Side-chain substitutions in a minibinder against a TIM barrel protein

A loop histidine, with a ring able both to hydrogen-bond and to pack against nonpolar side chains, was the most distinctive residue of this site. The target was a xylose isomerase-like TIM barrel domain-containing protein from a Poribacteria bacterium, and the binder was a helical minibinder of 88 residues. All structures and outcomes here were computed predictions, plausible but never checked by measurement.

Target sequence: MRTYCASTLPFSPFSLREFVGELSEGGVSAIELAQPHFSGVAAEAIDALREETGLNFKSMLSTVRVDAPDGLDALISILDTAQRLSVPIVSIASGGNEDATAREIDTIIDHLKTVTAEAETRNLTLVLYAHEGSLAYNLERTQQILNAIPSENFGFYYSPFHFHRAGDDPVVALRMLSERLVSVYFNCGVDSRTGSEPFWAPEMDFPAICKEIERAGYTEEIMLIYLGLNAETPQPIVEGVLNARAKLETYF

Starting binder: SRRFEEFKSLLSERERERLFRNPDDPLELYFFFSSVYDQFGQDPDAFQDFLDDAFEDADDEESRFFADAFRRFKRHFGPQFGLSRRRR

Predicted structure:
């Protein structure tokens, strides 16, 4: 049976105890912690939640741009936090932007190599996510970065939506990058542009995407990030995650 | 509105369009407002004071969109950027 991870980013205004139990009871087995939920948190609090819920605190999401003025120091601090919390994966953006010059690309890759070396010494895995507005905004740029950093501690966090938004075929993108695949996620929730749910870009060929995930041999948790809902309590977001899981399950 | 036009001049048309294309994406909020934050020397007080002033009288659709976007950015990332709960 396929297993699922939930991002805490949509739950930023709420404490972990307000929602992770319901996620676990609903069949989510792993958590990706966003900054509001890993910043300043005691290791004992995370360990208590592990014991109480059985959840795998699988990854932490960094939003830090590697090329920000304090970016390297901030990322190293996040690696220290991941190690302290016993969370093995840190997801990062590339930094930069789509219009980066060759020199800027080289500089960003050098920064990513530095952070990768720090992850290696801590036995952590960094995973690069693609995103509009960053250097790694599409298949070509993501592949360029991954090829420049062949470390086993640096890998690829696949999102079909972001490649689709960039004009790439998400199935081709996964096929071409699958040797570096570490994690998979889907952008879920209310897409305010189309009114569609549970997945952003509902025109995508989800059956073909899910078939390619299976062909790549990916057996880890699939992360669901449920966005676009400004809820006053966490329960509508929990329900959204569980509904997206149920729908995605129909494609495997 | 004069301060709002100053705010818009800190950003390229492409950056503003990207937020319009991705209004529900907290990572886009992060990338957008962290770029502005850097232009204020990463000074949380200067950053927040400027944007509070720029959005103070948001009375058209565009200014209300960015005011709401900043509110959502603060909801997700305010503590990370050292933005105090300094209510007027």

Each mutant was built on the best design so far, the incumbent, and compared with it.

When P26->L was introduced into the starting binder, predicted binding was greatly weakened. The proline, at the start of helix 3, had rested against the target's L9 and L227. The mutant could not be placed reliably on the target, so there were no new contacts to explain the drop.

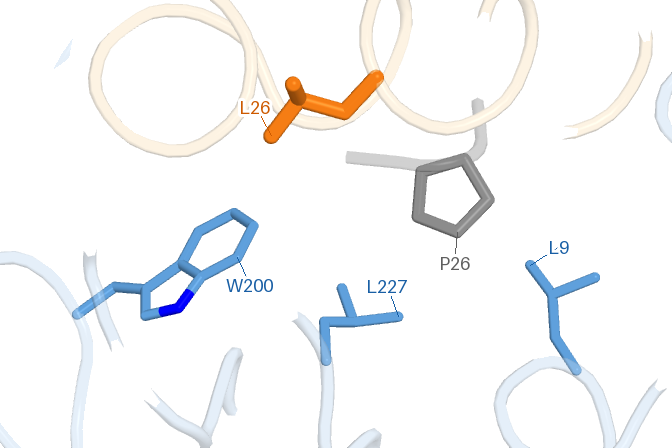
P26->L laid onto the starting pose, with the old side chain gray, the new one orange, and target residues L9, W200 and L227 blue. The close-ups each come from a single predicted structure, whose polar contacts are dashed; the discussion ignores those that don't recur across predictions.

Predicted affinity after R14->Y was reduced. The arginine had formed salt bridges with the target's E98 and D99, whereas the tyrosine only packed against and hydrogen-bonded to E98. This acidic loop probably preferred a positive partner.

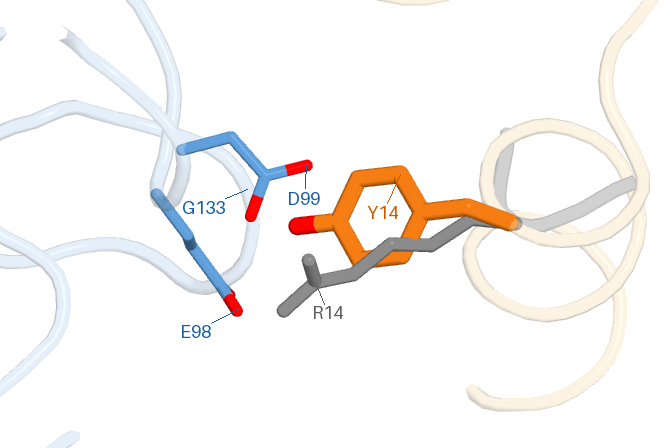
R14->Y beside target residues E98, D99 and G133.

For R2->E, the computed call was no real difference. Neither side chain made lasting contact with the target from helix 1, and the charge reversal was not kept.

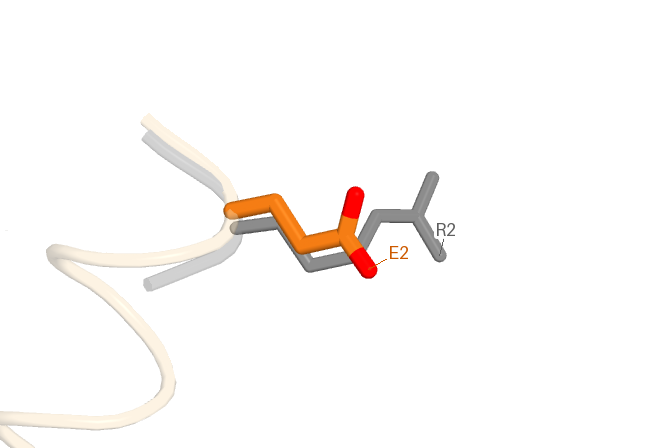
R2->E, with no target residue near enough to draw.

Mutant E28->M + Y37->R behaved in the model as a much improved binder and became the incumbent. The glutamate had only grazed the target's H131, the loop histidine, and E132, while methionine packed against both. Position 37 had no steady contact before or after. Replacing an acid beside E132 with a flexible nonpolar chain was the likelier explanation, but the substitutions were never separated.

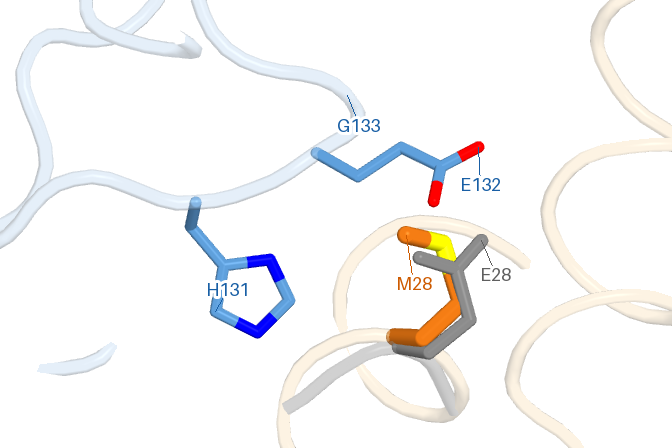
E28->M with target residues H131, E132 and G133.

When F70->W was introduced into this incumbent, predicted binding was essentially unchanged. Neither ring engaged the target from helix 5, and the incumbent stayed.

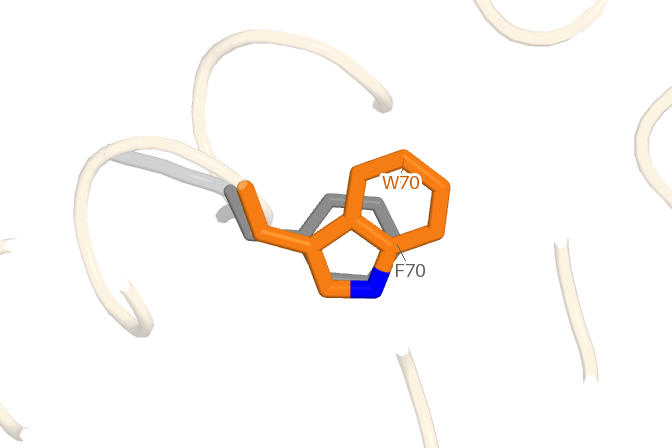
F70->W, with no target residue within drawing range.

Modelled affinity after P26->L, now on the background carrying M28 and R37, was improved, and the leucine was kept. It met the same target residues as proline, L9 and L227, perhaps filling that nonpolar patch better. The binder's Y30 and H76 also gained hydrogen bonds to the target's T63 and S12, respectively. Given its earlier failure, this substitution evidently depended on its background.

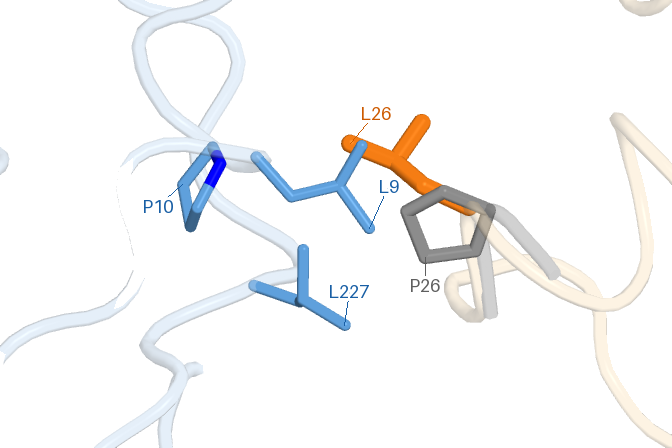
P26->L with target residues L9, P10 and L227.

For R14->Y + H76->V, the predicted call was worse. Position 14 lost its salt bridge to the target's D99. Valine still touched the target's S12 but lost the histidine's hydrogen bonds there and its packing against P13. Since R14->Y had already hurt alone, the valine's share was uncertain.

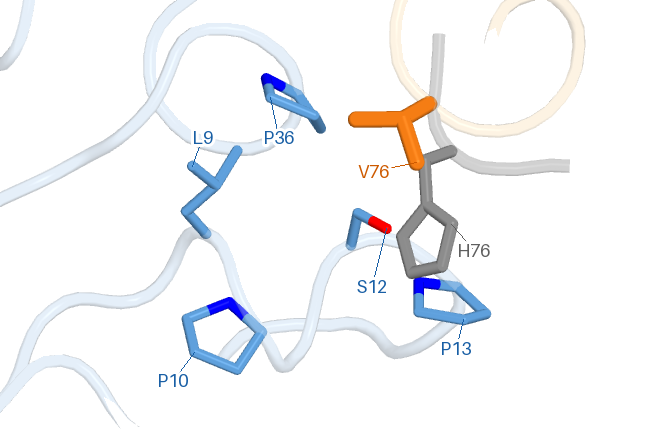
H76->V near target residues L9, S12 and P13.

Mutant F77->I + Q80->I was modelled as a severely compromised binder. The phenylalanine had leaned on the target's L9, a contact isoleucine did not hold, while I80 kept the target's Q35 and added P36. Losing the aromatic ring seemed the likelier cost, though it was not tested alone.

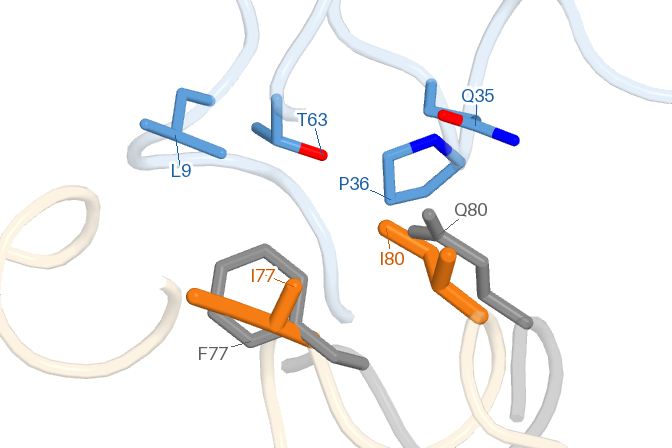
F77->I + Q80->I with target residues L9, Q35, P36 and T63.

When R18->L + L27->T + F31->Q was introduced, expected binding stayed about level, and the incumbent was retained. L18 lost the salt bridge to the target's E98, which the binder's R14 picked up. T27 gave up the target's L9, L61 and Y129, while Q31 left H131 to hydrogen-bond to the T63 backbone and lie against R65. Gains and losses may have cancelled.

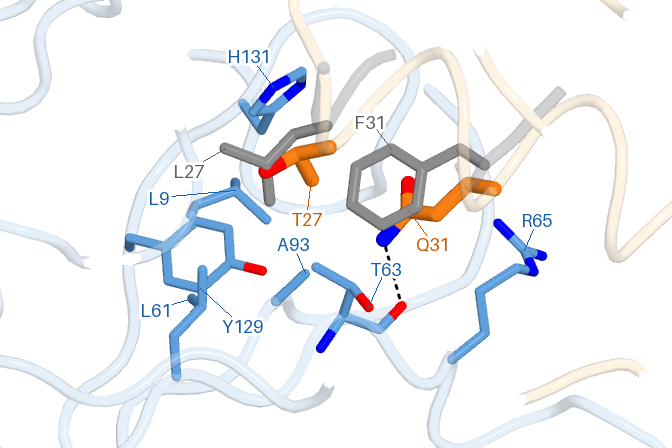
L27->T + F31->Q among target residues including L61, T63, R65, Y129 and H131.

Computed affinity after L26->P + H76->Q was reduced. Proline kept the contacts with the target's L9 and L227 but undid a helpful substitution. Glutamine merely brushed the target's L9, S12 and P36, without the histidine's hydrogen bonds to S12. Either change could have contributed.

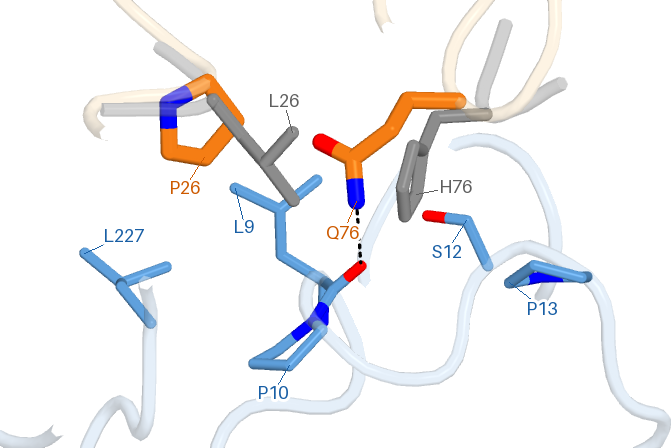
L26->P + H76->Q with target residues L9, S12, P13 and L227.

For D25->H + D38->V + R72->K, the modelled call was far worse. The binder's D25 had hydrogen-bonded to the target's H131; the bulkier histidine packed among H131, H162 and W200 and bonded to H162 instead. Position 38 lost only a glancing contact with the target's A68 and P69, and position 72 had none to lose. That pointed to position 25 without isolating it.

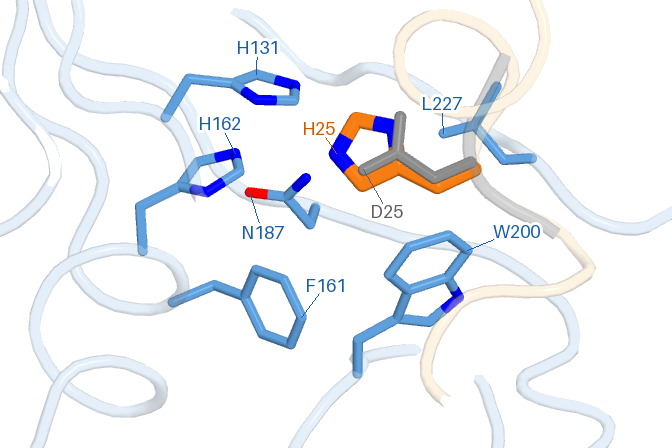
D25->H with target residues H131, H162 and W200.

Mutant Y30->V + Q42->G + F70->W behaved as an improved binder in the prediction, and all three substitutions were carried forward. Valine stayed against the target's T63 without the tyrosine's hydrogen bond, glycine dropped a faint contact with the target's D70, and W70 made no steady contact. Meanwhile the binder's F31 gained packing against the target's A93 and Y129. A smaller residue at 30 may have let that ring settle in, although the credit could not be divided.

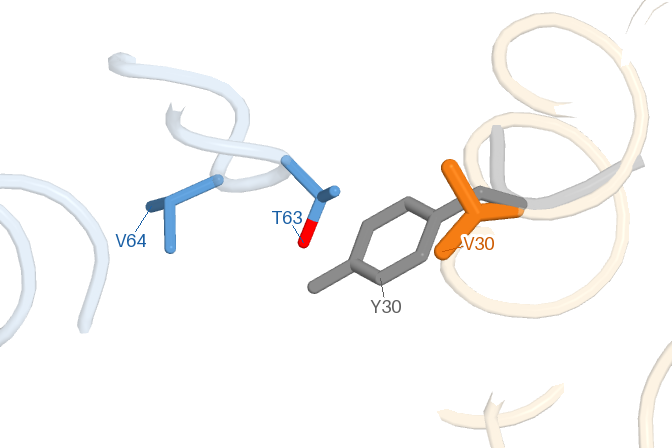
Y30->V beside target residues T63 and V64.

When N22->Q + P23->E + D24->A was introduced into the new incumbent, predicted binding was weakened. Q22 kept a hydrogen bond to the target's E132 but not to R165, and E23 lost the proline's contact with the target's R193. A24 still touched the target's S192 but gave up the hydrogen bonds there and the packing against W200 and G228. The original binder loop apparently fitted this polar surface more closely.

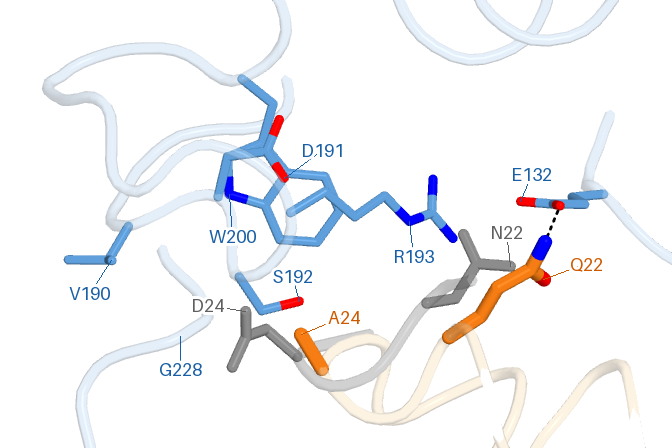
N22->Q + D24->A with target residues including E132, S192, R193 and W200.

Expected affinity after L27->Y + R75->D was sharply reduced. Tyrosine hydrogen-bonded to the target's Y129 and reached T63 and A93, but left L9 and L61. Aspartate lost the arginine's packing against the target's P13 and its hydrogen bond to the A231 backbone. Both losses were plausible causes.

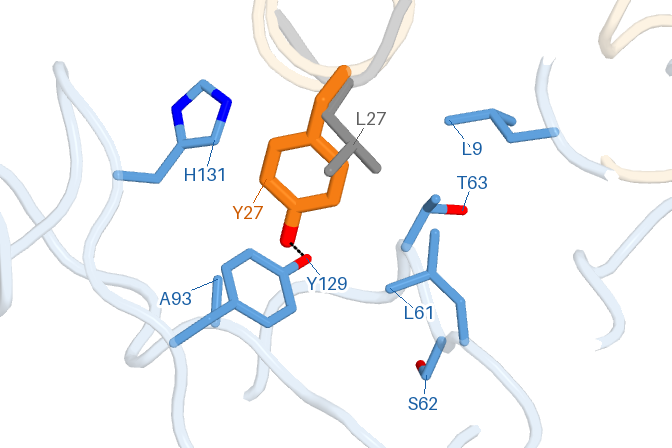
L27->Y with target residues L9, L61, T63, A93, Y129 and H131.

For L27->Y + H76->T, the computed call was far worse. Here tyrosine kept all the leucine's target partners and added T63, while threonine touched the target's S12 without hydrogen-bonding to it. In both Y27 mutants the binder's F31 lost contact with the target's Y129, which suggested crowding, though tyrosine was never tried alone.

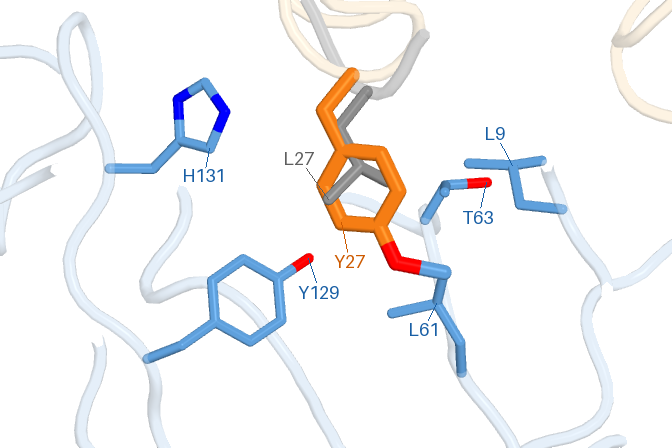
L27->Y with target residues L9, L61, T63, Y129 and H131.

The best design overall therefore carried P26->L + E28->M + Y30->V + Y37->R + Q42->G + F70->W. It was predicted to bind far better than the start, with a confidently modelled interface.

Final binder: SRRFEEFKSLLSERERERLFRNPDDLLMLVFFFSSVRDQFGGDPDAFQDFLDDAFEDADDEESRFFADAWRRFKRHFGPQFGLSRRRR

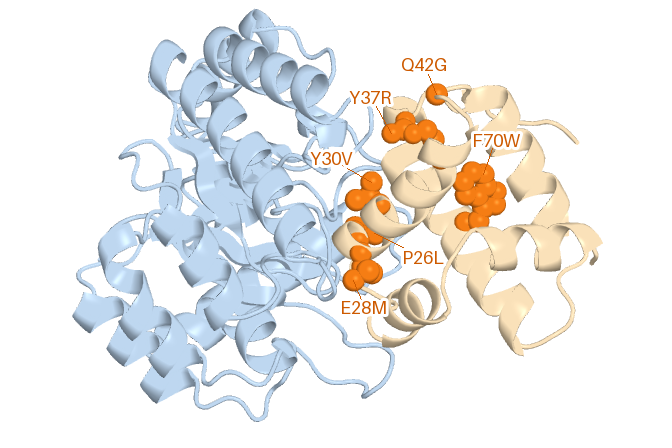
The whole final complex, with the target pale blue, the binder pale orange, and side chains that differ from the start as orange spheres.

For this target, the predictions favored a nonpolar face on binder helix 3. L26 lay on the target's L9 and L227, L27 on L9, L61, Y129 and H131, M28 on H131 and E132, V30 on T63, and F31 on A93, Y129 and H131. Leucine at 26 helped only once M28 and R37 were present, and polar residues at 27 and 31 were tolerated in one combination, without gain.

Around that face, they favored a positive side chain at binder position 14 for the target's acidic E98 and D99 loop, and short hydrogen-bonding side chains at 22, 24 and 25 for the target's E132, R165, S192 and H131. On helix 5, they favored keeping R75, H76 and the aromatic F77 against the target's L9, S12 and P13. The change most clearly to avoid was tyrosine at 14. Tyrosine at 27, histidine at 25, replacement of 75, 76 or 77, and remodelling of residues 22 to 24 were also disfavored, though only ever in mutants carrying several substitutions.